The target is a DUF3887 domain-containing protein from Pedobacter.

Target sequence: MRVSLFLLFISFSNVVFAQDKVAEKTIQKFLIDFNSAKYDDIYGTFSSGFKLKMTKEETTKYLSKIHDMIDGFKSAEFKFMQDRNFYYLFSCKDKNINADFLCSINLDGKFDYLTFKRIGGSGNPPIVGKLKQ

Starting nanobody (VHH) sequence: QVQLVESGGGVVQPGRSLRLSCAASGFTSDIVTMGWYRQAPGKQRELVASINTMVDRINYADSVKGRFTISRDNSKNTMYLQMNSLKPEDTAVYYCATGLGFFLRESDFDHWGQGTQVTVSS

Co-folded model of the target and the binder:
């Protein structure tokens, strides 16, 4: 029955498209807010569950130190998604530096989780600023 | 390449102390989060303690709170786990791990040591 196949294709396409659209919007807003040092606005995009794990003050410290080390992001390239974890390659202002960004974004476009996995040149060891003593 | 080497494991009697060390090399001056995990035979690996000096945060598992102390010597890129009042249930292989994230899930740690055995027995 072609109707059943058509419904399967529509359902599958809608799920994939909706997830990519929501995640892309959230990531683009993150780049804009990060580059403008709007860390309170980024914190506002955290889900309630994630806010229980990170305070606003901790988030500001984390993101501001990353910003100081890399001088901002130019673009984000989607790499893949697995189990609602989204993997992005961020290009930095310095063309020889990029960052691997892992996050989980819910259907409301809020972060359930985010972290940087690596900062530095492709295939090279990461370049990260000194930790506070 | 970041490399992690644990040391200080051994066999001790209940109530005694051990101090584990995790020496990091490679890009060690820029490591944000370091942690200790342990795995007993037949059990899931569990977080014991973690330290993130970027935001001045230390976390402990409830089972070790008050007995274990994590610390870091940034000049040597070495993390320590002081384990006091050891119990038989602390017997496990202890692993150090590191990553860039402020709050890392176990699967998000990028680098792992090979582990050091701690055995607490009469």
């Amino acid at each position: 029955m072609r109707v059943s196949l058509f419904l399967l294709f529509i359902s599958f396409s809608n799920v994939v498209f909706a997830q990519d659209k929501v995640a892309e919007k959230t990531i683009q807003k993150f780049l804009i807010d990060f580059n403008s040092a709007k860390y309170d606005d980024i914190y506002g995009t955290f889900s309630s569950g994630f806010k229980l794990k990170m305070t606003k003050e901790e988030t500001t410290k984390y993101l501001s130190k990353i910003h100081d080390m890399i001088d901002g992001f130019k673009s984000a390239e989607f790499k893949f998604m697995q189990d609602r974890n989204f993997y992005y390659l961020f290009s930095c202002k310095d063309k020889n530096i990029n960052a691997d960004f892992l996050c989980s974004i819910n259907l409301d476009g809020k972060f359930d989780y985010l972290t940087f996995k690596r900062i530095g040149g492709s295939g090279n060891p990461p370049i990260v600023g000194k930790l506070k003593q | 390449q970041v490399q992690l080497v644990e040391s200080g494991g051994g066999v001790v009697q209940p109530g005694r102390s051990l101090r584990l060390s995790c020496a990091a090399s490679g890009f060690t001056s820029d490591i944000v989060t370091m942690g200790w995990y342990r795995q007993a035979p037949g059990k899931q690996r569990e977080l014991v303690a973690s330290i993130n000096t970027m935001v001045d945060r230390i976390n402990y598992a409830d089972s070790v709170k008050g007995r274990f102390t994590i610390s870091r010597d940034n000049s040597k890129n070495t993390m320590y786990l002081q384990m006091n009042s050891l119990k038989p249930e602390d017997t496990a292989v202890y692993y150090c791990a590191t990553g860039l994230g402020f709050f890392l899930r176990e699967s998000d740690f990028d680098h792992w040591g090979q582990g050091t055995q701690v055995t607490v027995s009469s």

All structures and binding outcomes here are computed predictions, not experimental measurements.

What does L100D do in the binder's CDR3 loop, where Leu100 rests against target Phe116, Lys117 and Arg118? The design scores about level with the start, and the edit is not kept. Asp100 still touches Lys117 and hydrogen-bonds to it through its backbone, while the backbone of binder Met54 gains a bond to target Lys65. These bonds may offset the lost packing.

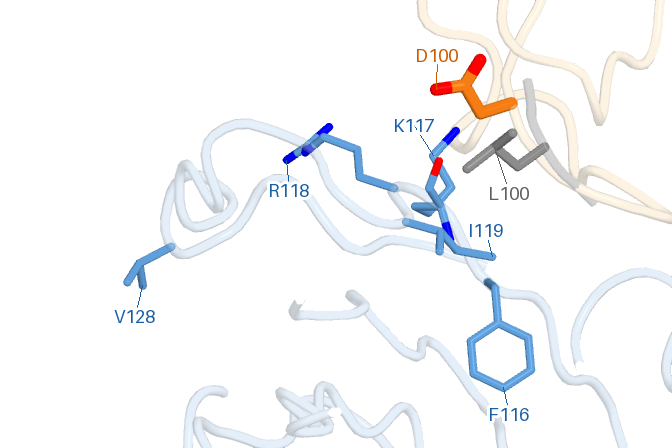
L100D beside target Phe116, Lys117 and Arg118, with the old side chain gray, the new one orange and target residues blue. Each close-up shows one of several predicted models, with close polar atoms joined by dashes; some don't hold up in repeat predictions, and the text doesn't count them.

In CDR2, binder Met54 lies against target Tyr62 and Lys65. How does M54V fare? Predicted affinity increases, making this the best design so far. Val54 touches target Lys61 and Lys65, and the pose shifts: binder Val32 meets target Tyr62, while binder Leu100 reaches target Met69 and forms a backbone hydrogen bond to Tyr62. The shorter side chain may let the neighboring loops settle against the target.

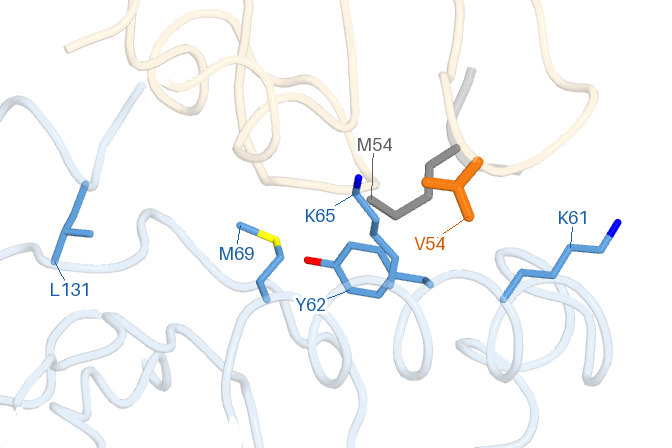
M54V near target Lys61, Tyr62 and Lys65.

Binder Gly101 forms a backbone-to-backbone hydrogen bond with target Phe116, and binder Asp108 hydrogen-bonds to target Tyr113. What follows from G101Q and D108N together in CDR3? The design scores below the best so far and is set aside. Gln101 preserves the backbone bond, but Asn108 only grazes target Tyr113 and Lys117. Either the lost Tyr113 bond or the added bulk at 101 could be responsible.

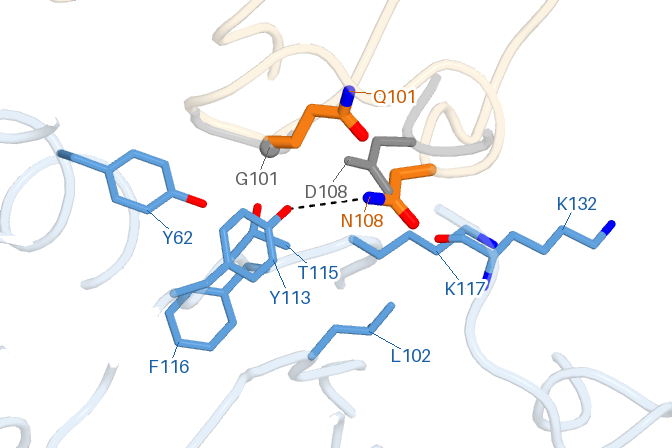
G101Q and D108N with target Tyr113, Phe116 and Lys117.

What about V54A with D110N, given that binder Val54 touches target Lys61 and Lys65 and binder Asp110 touches target Lys117? The modelled interaction gets weaker, so neither edit stays. Ala54 reaches only Lys65, Asn110 hydrogen-bonds to the Lys117 backbone, and binder Leu100 loses contact with Lys117. Alanine may be too short, or removing a negative charge beside a lysine may be costly.

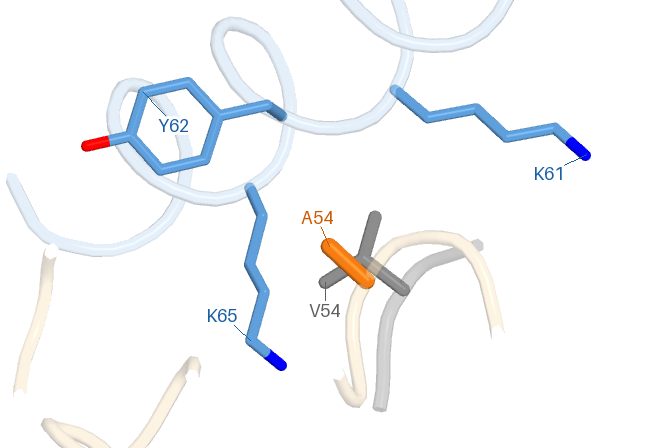
V54A with target Lys61, Tyr62 and Lys65.

How does G101Y affect the design, at the binder glycine whose backbone pairs with target Phe116? It is strongly disfavored by the calculation, and Gly101 remains. No reliable binding pose emerges, so new contacts cannot be described. A plausible reason is that the close approach of the two backbones leaves no room for a ring.

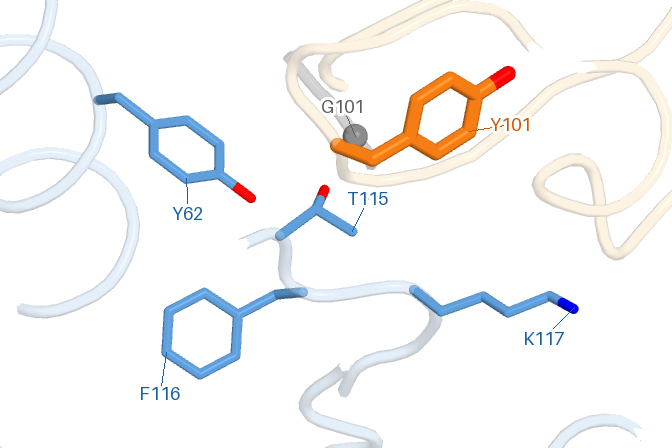
G101Y near target Tyr62, Thr115 and Phe116.

Binder Asp30 in CDR1 touches target Met69, while binder Phe103 in CDR3 sits against target Phe50, Lys53 and Met54. What is the effect of D30M with F103M? Predicted affinity is essentially unchanged, and the pair is not carried forward. Met30 adds contact with target Ile119, whereas Met103 retains only Lys53. A gain and a loss may cancel, or both may matter little.

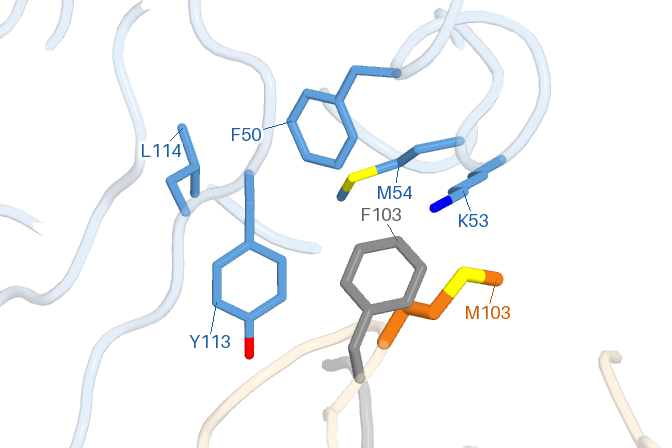
F103M beside target Phe50, Lys53 and Met54.

The backbone of binder Ser107 in CDR3 hydrogen-bonds to target Lys117. Where does S107T rank? It scores about the same as the best design so far, which keeps its serine. Thr107 rests against target Lys130 instead, perhaps trading one modest contact for another.

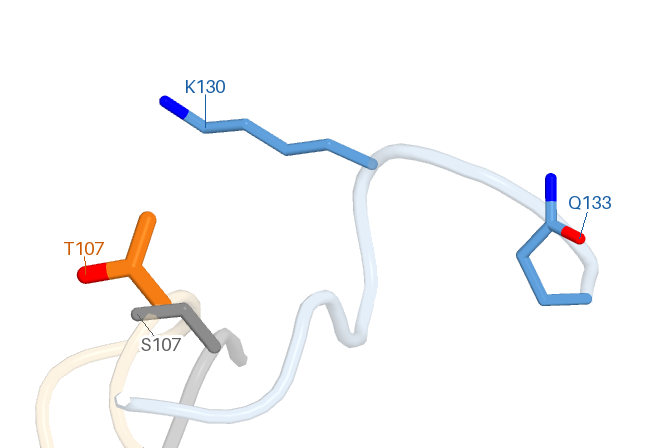
S107T with target Lys130 and Gln133.

What happens with G101F, which puts phenylalanine where the binder's backbone bonds to target Phe116? Predicted affinity decreases sharply, and the edit is dropped. As with tyrosine, the binder cannot be placed with confidence. This suggests that the difficulty lies in the bulky ring or the loss of glycine's flexibility, rather than in tyrosine's hydroxyl.

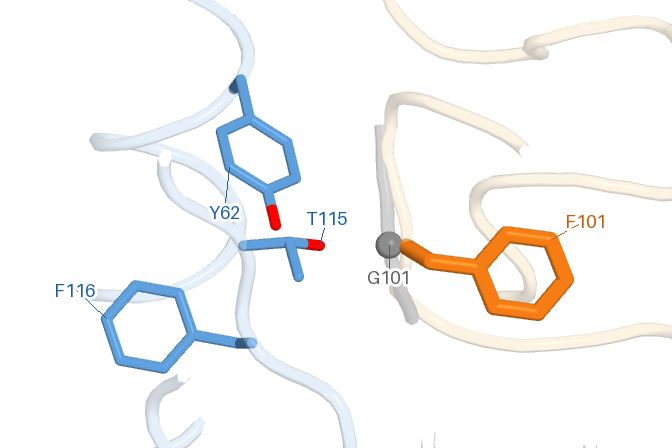
G101F near target Tyr62, Thr115 and Phe116.

In CDR1, binder Ser29 makes a backbone hydrogen bond to target Lys65. How does S29M compare? The calculation shows no real preference, so Ser29 stays. Met29 finds no stable partner, and the pose shifts. Binder Ile31 picks up target Lys65 and Met69, and the backbone of binder Leu100 bonds to target Thr115, but the Tyr62 and Met69 contacts that came with M54V disappear. The exchanges appear to balance.

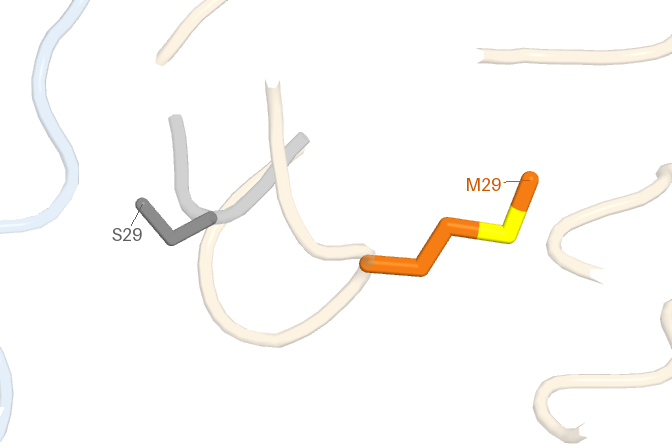
S29M with the old binder laid onto the new pose and no target residue near enough to draw.

What does D30L do to the binder, replacing the aspartate that touches target Met69? The modelled interaction is about as strong as before, and the edit is not adopted. Leu30 contacts target Ile119 in place of Met69. Swapping one nonpolar neighbor for another seems to offer little.

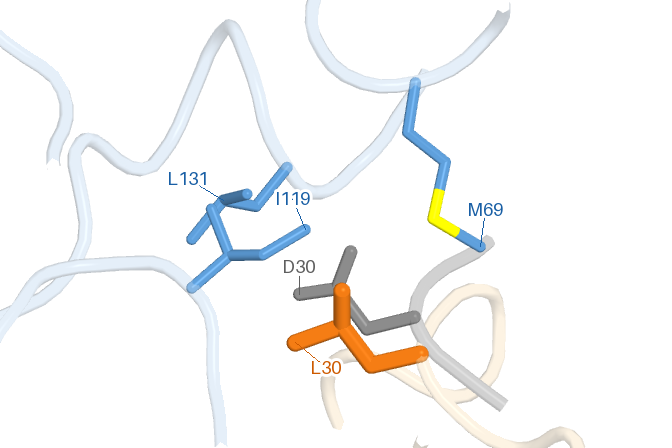
D30L with target Met69 and Ile119.

Binder Val32 in CDR1 contacts target Tyr62 and Lys65, and binder Phe102 in CDR3 contacts target Met54, Glu58 and Tyr62. How do V32W and F102W fare together? They are expected to hurt, and neither is kept. Trp32 adds target Ile66 and Met69, while Trp102 exchanges Glu58 for target Phe50. The pose shifts, however, so binder Val54 and Val55 lose target Lys61, and binder Leu100 loses its bond to Tyr62. The larger rings may push the binder out of a better fit.

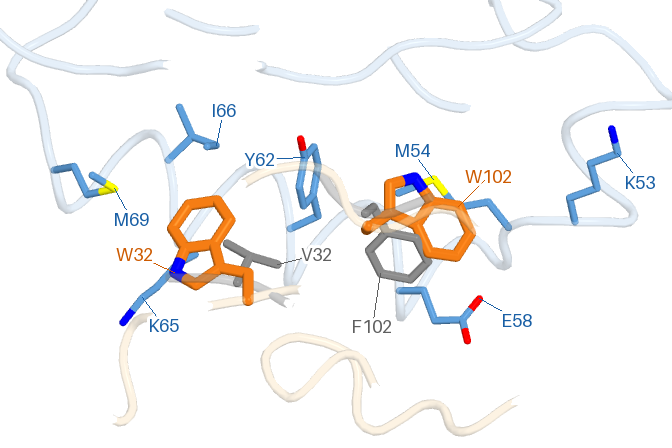
V32W and F102W among target Met54, Tyr62, Lys65 and Met69.

Binder Val55 in CDR2 touches target Glu58 and Lys61. Binder Leu100 now lies among target Ile66, Met69 and Phe116 through Ile119, with its backbone bonded to Tyr62. What results from V55L with L100H? The design scores below the best so far, which stands. Leu55 keeps the same partners, and His100 keeps the bond but loses Ile66, Lys117 and Arg118. Binder Asp110 gains a hydrogen bond to the target's Arg118 backbone, while binder Arg57 loses its bond to the Lys53 backbone. Reduced packing at 100 may contribute, though L100D was tolerated in the starting pose and neither edit is tested alone.

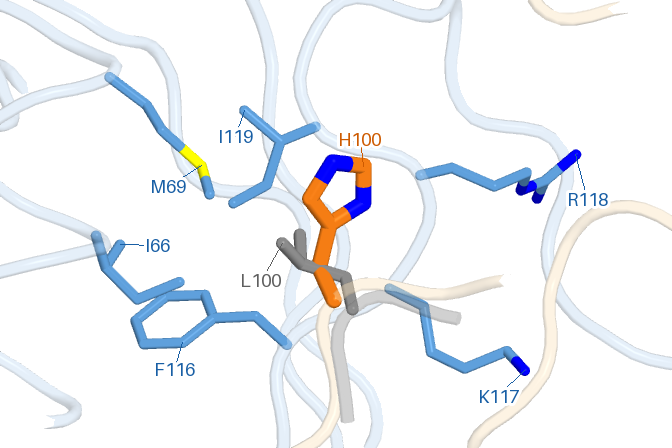
L100H with target Ile66, Met69, Phe116 and Ile119.

What comes of F102R with S107G, when binder Phe102 rests on target Met54, Glu58 and Tyr62 and binder Ser107 bonds to target Lys117? The modelled interaction gets much weaker, and both edits are discarded. There is no trustworthy pose from which to read contacts. Burying a charge in a largely nonpolar site is a plausible cause, but glycine could also loosen the loop.

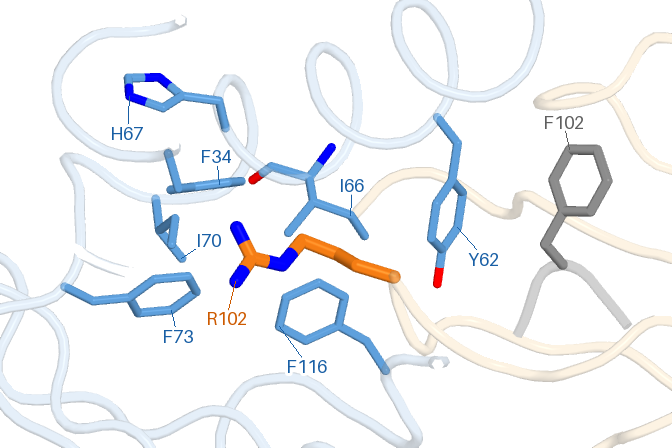
F102R laid onto the earlier design's pose, near target Tyr62, Ile66 and Phe116.

How does D30R fare at the binder aspartate beside target Met69? It is favored by the calculation and joins M54V in the best design so far. Arg30 keeps the Met69 contact and hydrogen-bonds to the backbone of target Ile119, while binder Asp108 gains a bond to target Thr115. Leucine also removed the negative charge without benefit, so arginine's long reach and ability to donate hydrogen bonds are the likelier explanation.

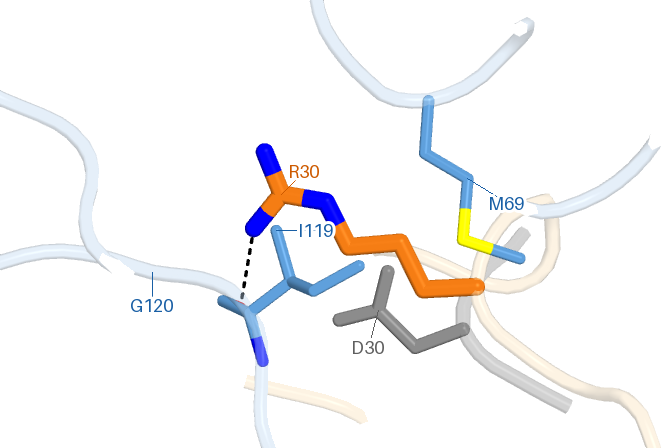
D30R beside target Met69, Ile119 and Gly120.

In CDR3, binder Ser107 bonds through its backbone to target Lys117, which binder Phe109 only brushes. What do S107Q and F109V do together? Predicted affinity increases, and both are kept. Gln107 retains the bond, and the Val109 backbone also bonds to Lys117. Elsewhere, binder Arg30, Phe103 and Asp108 lose their contacts with target Met69, Phe50 and Thr115, respectively. The loop may fit better around Lys117, although neither edit can be credited alone.

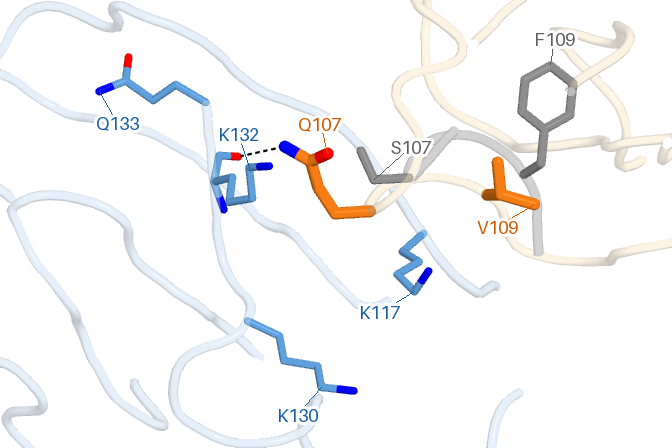
S107Q and F109V with target Lys117, Lys130 and Lys132.

The best design overall combines D30R, M54V, S107Q and F109V. It scores far above the start, and its interface is predicted with confidence.

Final sequence: QVQLVESGGGVVQPGRSLRLSCAASGFTSRIVTMGWYRQAPGKQRELVASINTVVDRINYADSVKGRFTISRDNSKNTMYLQMNSLKPEDTAVYYCATGLGFFLREQDVDHWGQGTQVTVSS

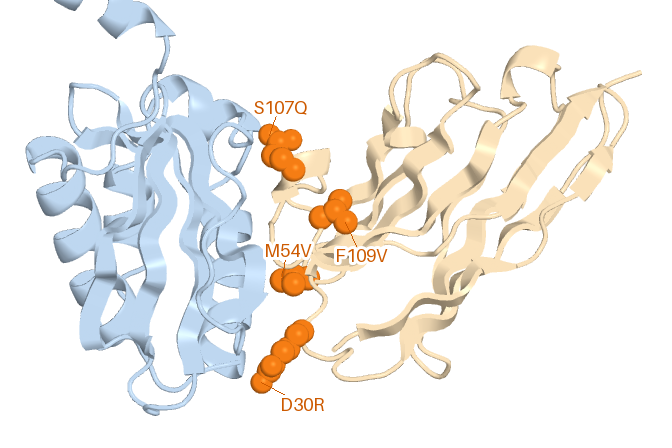
The final complex, with the target pale blue, the binder pale orange and side chains that differ from the start as orange spheres.

The predictions favor a binder that covers both the target's helical surface around Tyr62 and its strand from Tyr113 to Ile119. CDR3 carries most of the interface, with nonpolar Leu100 bridging the two, compact Gly101 beside the strand, and aromatic Phe102 and Phe103 against target Met54. Binder Arg105 and Asp108 hydrogen-bond to target Tyr113, and the backbones of Gln107 and Val109 hold target Lys117. In CDR2, the favored design has small, branched valines at 54 and 55 against target Lys61, with Arg57 forming a salt bridge to target Glu58. In CDR1, a long hydrogen-bond donor at 30 is preferred to a nonpolar side chain.

Above all, the predictions argue against aromatic residues at binder position 101 and against F102R combined with S107G. They also disfavor paired tryptophans at 32 and 102, G101Q with D108N, V54A with D110N, and V55L with L100H, although each edit's share in those pairs is unresolved.